# Designing a minibinder for a DSBA-like thioredoxin domain

Our target is a bacterial DSBA-like thioredoxin domain-containing protein.

Target sequence: MIMKRSLTVYFDYTCPYCYRGIMNLIEMLPDFPELSVSWISCEAHPYPETPFMHSDLASQAMLITAELGGDLIAFHQKIFHAHFIEHQRIDAPSILADIAAGCGADRDKVMAALEKGQYRQAVLDNNTLVWGTLKFEAVPCYQSKSRLLASREDVMISRNQLKDFLDQAAKG

Starting minibinder: MTEYQRYVRRFERLIEAYIRAGMSDEEIIAALDAIDDEELQRLRYKAGGYIAMKREELAEAAQ

Folding the sequences together gives this model.
Amino acid sequence: MIMKRSLTVYFDYTCPYCYRGIMNLIEMLPDFPELSVSWISCEAHPYPETPFMHSDLASQAMLITAELGGDLIAFHQKIFHAHFIEHQRIDAPSILADIAAGCGADRDKVMAALEKGQYRQAVLDNNTLVWGTLKFEAVPCYQSKSRLLASREDVMISRNQLKDFLDQAAKG
Amino acid sequence: MTEYQRYVRRFERLIEAYIRAGMSDEEIIAALDAIDDEELQRLRYKAGGYIAMKREELAEAAQ
Repeated sequence: MIMKRSLTVYFDYTCPYCYRGIMNLIEMLPDFPELSVSWISCEAHPYPETPFMHSDLASQAMLITAELGGDLIAFHQKIFHAHFIEHQRIDAPSILADIAAGCGADRDKVMAALEKGQYRQAVLDNNTLVWGTLKFEAVPCYQSKSRLLASREDVMISRNQLKDFLDQAAKG
Repeated sequence: MTEYQRYVRRFERLIEAYIRAGMSDEEIIAALDAIDDEELQRLRYKAGGYIAMKREELAEAAQ
């Protein structure tokens, strides 16, 4: 029986550092079966800022996909691929619903939940948590109990830094 | 191909070209700032992250 240890990941789907960090994490996770991951998606550039593309709807689609029993690892991979490789608009509900459907969520239910803003407040609460309460400088951030590996502005967390953190988190 | 896709792909190609030319991150940022193109400047706020991403991708491809 494997003892589960928590790992919390704070990230933004439109952030290049998060893309590389989470792809690296997903690649490493099979080596750490004792880790149970909680995903906290947020906006690095929330309203009233006017970034080229807001990530709030993608964050909502993640929560909807999870509620509907979809594969979140697949969802992360597909969203990042759509944004950074295909350069698709991941602020478009139809794109998000198609991706979620490919991950096992009912497409019509995803569209309906996005249209009514079912998880809008949850994303706003995540923004407040990350930037207001925890006062992180940047994302991604990785947390296990009292241990924290936090991004600094414009500095990539290396694969080795992440692996060392996961080694420690898996041991307790 | 959407208008957004054209802007982003041009932005990525410029960053890659600057990296291959041996430019530092600071030099790349200065080069991007000097481009008189409104569409590219809308992506400027992401330049640091895109540079880091491209450097890692090119390093992996060289292995």

All the structures and binding effects we discuss are computed predictions, not measurements.

## Helix 4 and the loop before it

We begin with M53L, in the binder's fourth helix, and predicted binding is improved. Methionine lies against the target's Pro16, Tyr19, Arg20 and Phe84. Leucine gives up Phe84, and binder Glu60 loses its salt bridge to target Arg20. These losses don't explain the gain, though the less flexible leucine may be easier to hold in place. This variant becomes our incumbent, the best design so far.

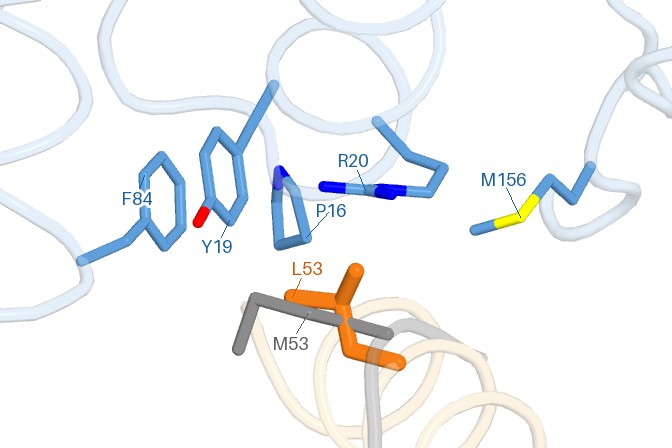
M53L, with the old side chain gray, the new one orange, and target residues including Pro16, Tyr19, Arg20 and Phe84 blue. These views use one predicted model apiece and draw its polar contacts as dashes; the discussion ignores those that don't recur across predictions.

Next comes Y50S, which is predicted to be very harmful. The tyrosine rests on target Pro16 and Phe84, and with serine the binder cannot be placed reliably. Serine is probably too small to cover that nonpolar patch.

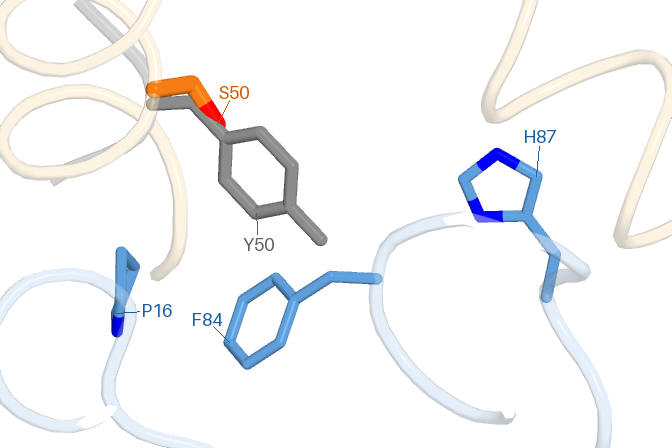
Y50S beside target Pro16, Phe84 and His87.

Combine Y4D, Y45W and E56M, and predicted binding is greatly reduced. In the incumbent, Tyr4 of helix 1 meets target Phe52, Met53, His87 and Arg89. Binder Tyr45, in the loop, hydrogen-bonds to the target's backbone, and binder Glu56 pairs with target Arg20. The variant's pose is uncertain, and we cannot single out one edit.

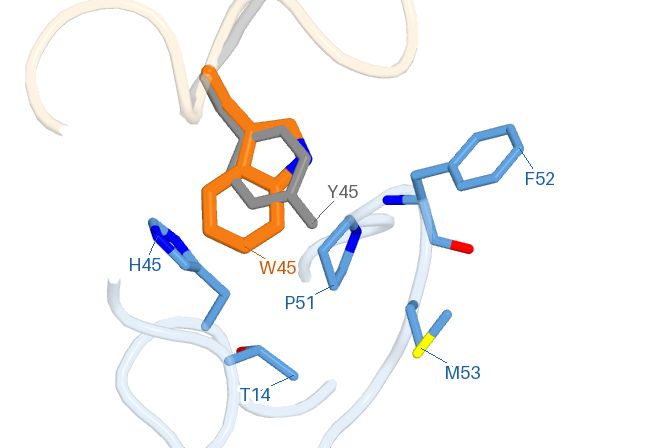
Y45W laid onto the earlier design's pose, near target His45, Pro51 and Phe52.

Y45E alone reduces predicted binding. The tyrosine lies along target His45, Pro51 and Phe52, bonding to the backbone of the last. Glutamate yields no dependable pose, so we can only infer that a flexible acid substitutes poorly for the ring.

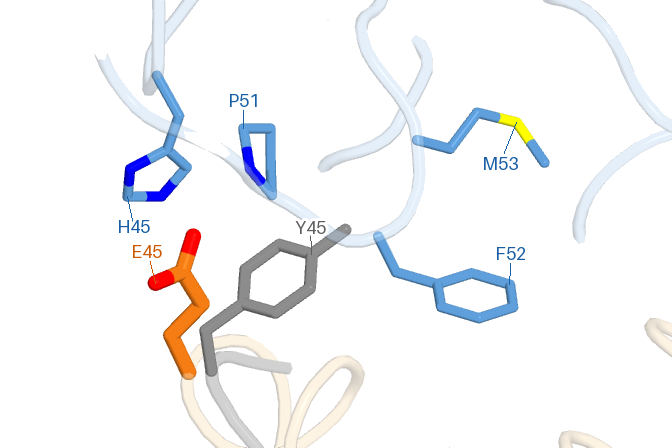
Y45E with target His45, Pro51, Phe52 and Met53.

Together, E39Q, Y50D and E56I are predicted to be very harmful. Binder Glu39, in helix 3, only grazes target Phe52, while the other edits remove the ring on target Pro16 and Phe84 and the charge facing target Arg20. Either loss could matter, but the new arrangement is unclear.

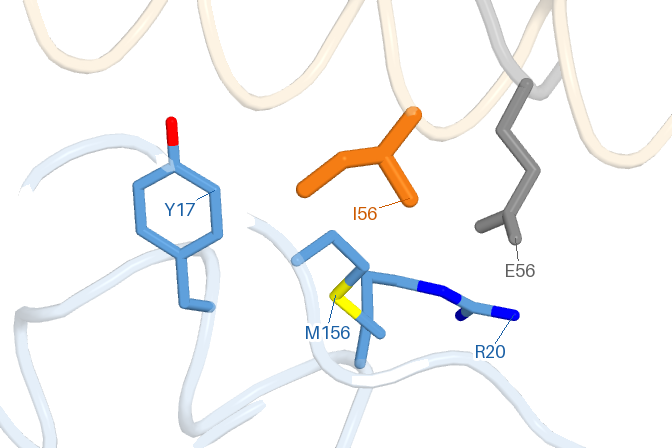
E56I near target Tyr17, Arg20 and Met156.

With K46R, Y50F and A52E, predicted binding is sharply reduced. Beforehand, binder Lys46 hydrogen-bonds to target His83 and the Thr14 backbone, binder Tyr50 covers its nonpolar patch, and binder Ala52 touches target Tyr17. Afterwards we have no trustworthy pose, and the effects cannot be separated.

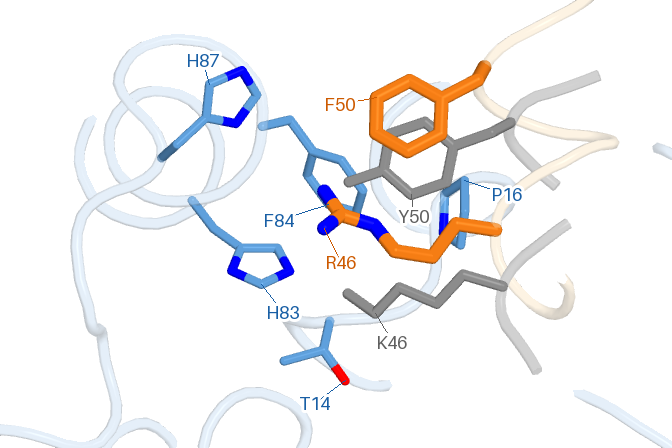
K46R and Y50F among target Thr14, Pro16, His83 and Phe84.

With K46E, G48R and A52F, predicted binding is greatly improved. Binder Glu46 trades lysine's hydrogen bonds for one to target His45 and leans on Pro16, despite the target's negative Asp12 nearby. Binder Arg48 keeps glycine's backbone bond to target Tyr17 and adds a salt bridge to Asp154. Binder Phe52 reaches beyond target Tyr17 to Arg20 and Met156, all plausible partners for an aromatic ring.

The neighbours adjust too: binder Arg42 gains hydrogen bonds to the backbone of target Thr50 and Pro51, while binder Tyr45 leaves target Phe52. We cannot credit any one edit, and all three enter the new incumbent.

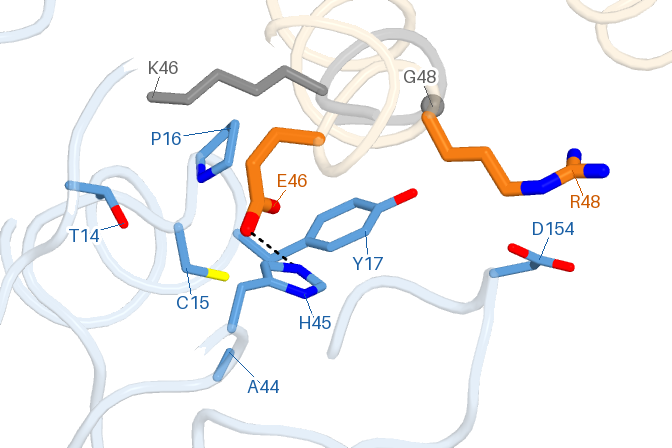
K46E and G48R with target Pro16, Tyr17, His45 and Asp154.

## The loop and the surrounding helices

Now take R42L, E46S and Y50W, which reduce predicted binding. In helix 3, Leu42 still touches target Phe52 but lacks arginine's hydrogen bonds. Binder Ser46 keeps target Pro16 and loses His45, while binder Trp50 adds target His87 to tyrosine's partners. The lost polar contacts may outweigh the extra surface.

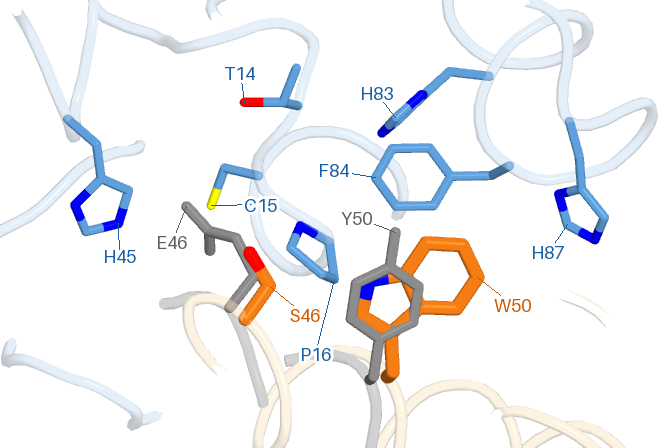
Y50W and E46S near target Pro16, His45, Phe84 and His87.

By itself, E46L is predicted to be very harmful. Leucine merely brushes target Thr14 and Pro16, without the bond to His45. Binder Arg42 also loses its bonds to target Thr50 and Pro51, and binder Tyr7 leaves target Phe52. Glutamate's hydrogen bond seems worth more than any relief from repulsion by target Asp12.

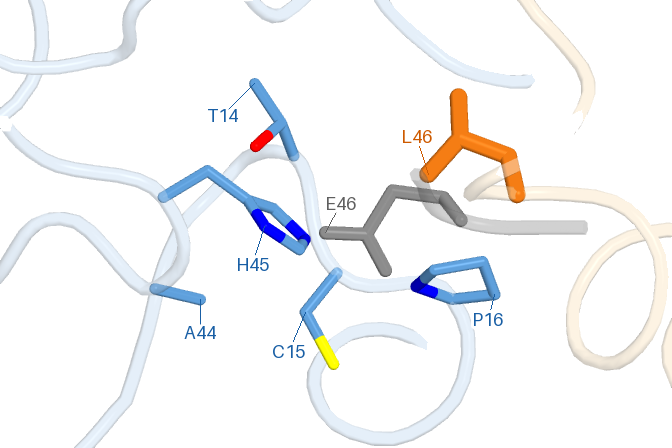
E46L beside target Thr14, Pro16 and His45.

For E46Y, R48Y and L53V, predicted binding is strongly reduced. The edits remove the glutamate bonded to target His45 and the arginine paired with target Asp154. They also shorten binder Leu53, which by now sits against target Pro16, Tyr19 and Phe84. No reliable pose emerges, and each edit's share is unknown.

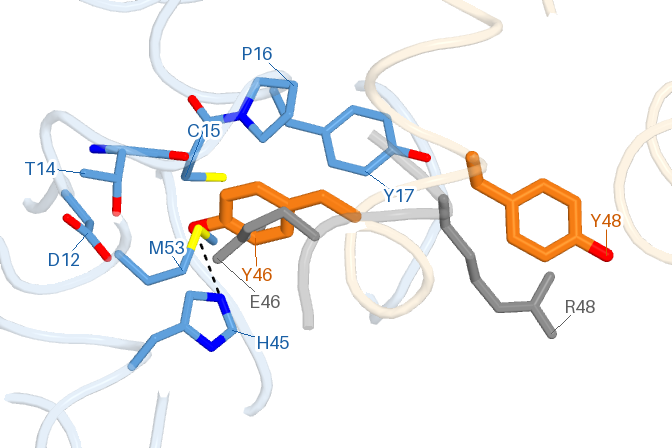
E46Y and R48Y among target Asp12, Pro16, Tyr17 and His45.

The variant carrying R9Y, E39F and G49A has greatly reduced predicted binding. Binder Tyr9 keeps arginine's contact with target His87. Light touches become fuller contacts for binder Phe39, on target Phe52, and binder Ala49, on target Pro16 and Tyr17. Yet binder Tyr7 and Arg42 lose the contacts we saw them lose with E46L. Perhaps the added bulk shifts the interface.

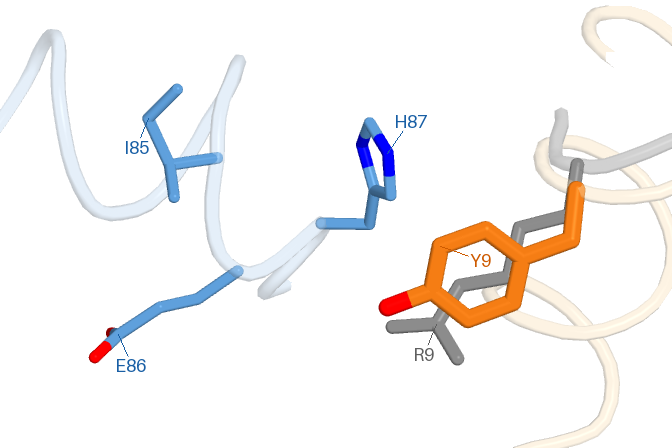
R9Y with target Ile85, Glu86 and His87.

In helix 4, F52I is predicted to be very harmful. The phenylalanine spans target Tyr17, Arg20 and Met156, whereas isoleucine reaches only Met156. Binder Arg48 also loses its backbone bond to target Tyr17. A broad, flat ring appears to suit this surface better than a short, branched chain.

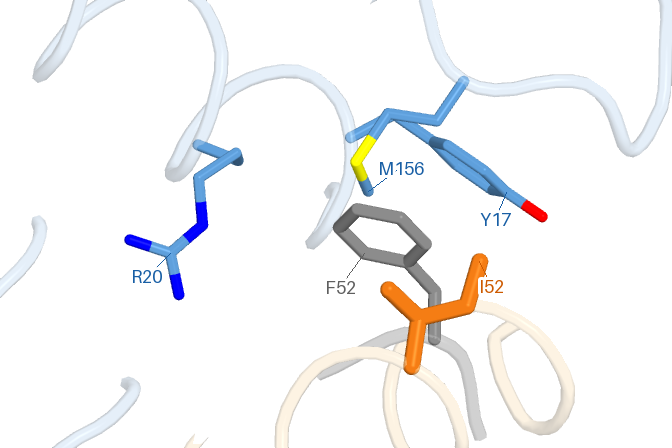
Binder edit F52I beside target Tyr17, Arg20 and Met156.

Back in the loop, Y45I reduces predicted binding. The incumbent's Tyr45 lies along target His45, Glu49, Thr50 and Pro51, and hydrogen-bonds to the Thr50 backbone. Isoleucine retains only His45 and Pro51, and binder Arg42 loses bonds to target Thr50 and Phe52. Nonpolar bulk seems to do just part of the job.

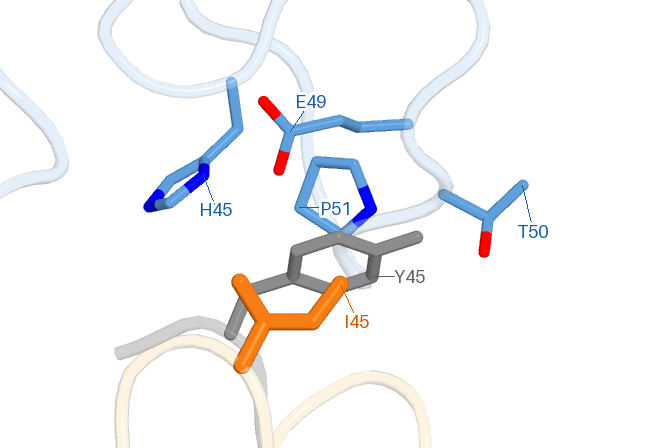
Y45I with target His45, Glu49, Thr50 and Pro51.

At the same position, Y45S is predicted to be very harmful. Serine hydrogen-bonds to target Glu49 but gives up all of the ring's packing. Since isoleucine fares less badly, we can infer that covering this target loop matters, and a hydrogen bond alone is not enough.

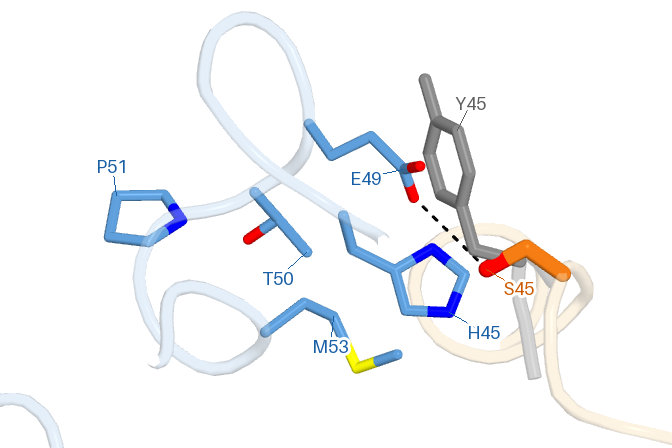
Y45S near target His45, Glu49, Thr50 and Pro51.

## Helices 1 and 4

Turning to helix 1, we have R13D, and predicted binding is improved. Neither arginine nor aspartate makes lasting contact with the target, so contacts don't explain this result. A longer-range effect of reversing the charge is one possibility. The edit joins the incumbent.

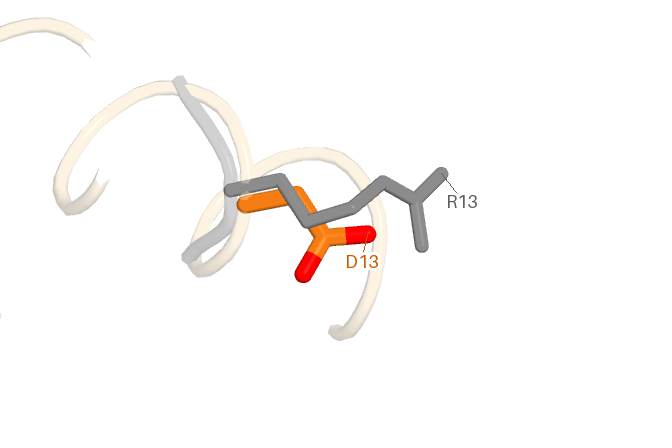
R13D, with no target residue close enough to be drawn.

With E56D in helix 4, predicted binding is greatly reduced. Glutamate both lies against target Arg20 and forms a salt bridge with it. Aspartate, one carbon shorter, keeps only the bridge, which suggests that length matters here even when the charge is preserved.

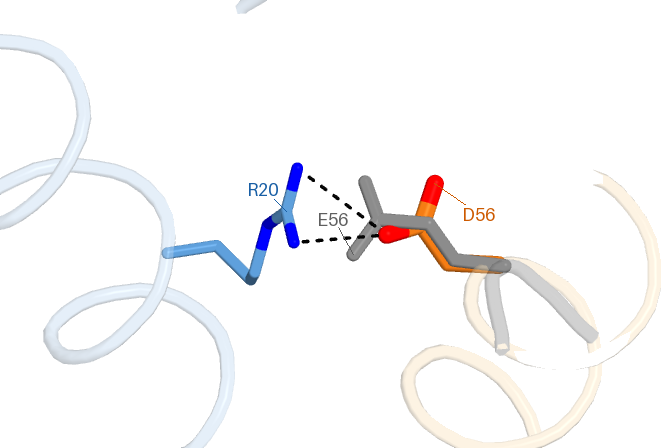
E56D beside target Arg20.

Y50F, this time alone, is predicted to be very harmful. Where tyrosine rests on target Pro16 and Phe84, phenylalanine only skims Pro16. The hydroxyl may help position the ring, although we see no hydrogen bond to the target that would explain how.

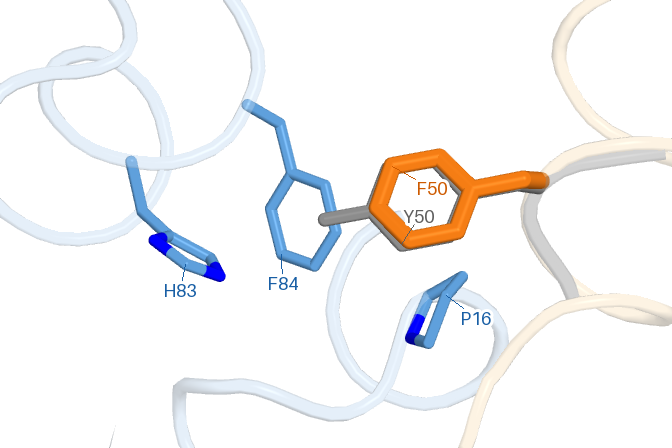
Y50F with target Pro16, His83 and Phe84.

## The whole interface

Our best design overall carries R13D, K46E, G48R, A52F and M53L. Its predicted binding is greatly improved over the start, and its interface is modelled with confidence.

Final sequence: MTEYQRYVRRFEDLIEAYIRAGMSDEEIIAALDAIDDEELQRLRYEARGYIFLKREELAEAAQ

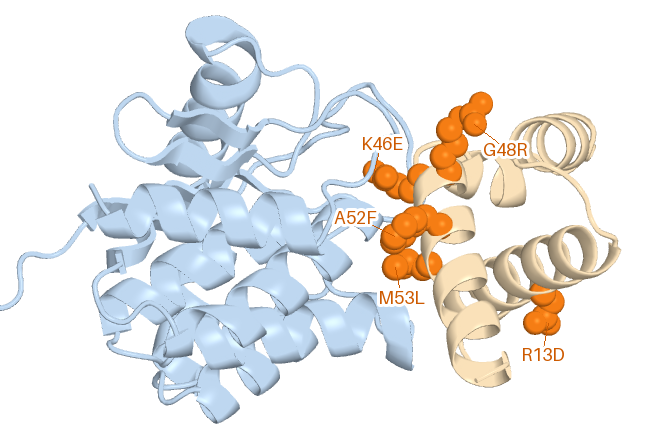
The final complex, with the target pale blue, the binder pale orange, and side chains that differ from the start as orange spheres.

So what does this target want? Along binder helix 4, the predictions favor tyrosine at 50 against target Pro16 and Phe84, phenylalanine at 52 across target Tyr17, Arg20 and Met156, and leucine at 53. At 56 they favor glutamate, long enough to lie against target Arg20 while pairing with it. Binder Arg48 complements target Asp154, though no variant isolates its effect.

In the binder's loop, they favor tyrosine at 45 for packing and a backbone hydrogen bond, and glutamate at 46 to engage target His45. Binder Arg42 holds the target backbone from Thr50 to Phe52, and helix 1 covers target Phe52 and His87, although none of these contacting residues is edited alone. Aspartate is favored at binder position 13 for reasons that remain unclear.

The predictions argue against removing the rings at binder positions 45, 50 and 52, or swapping Glu46 for a nonpolar side chain. Be wary even of conservative edits: both Y50F and E56D carry a large predicted cost.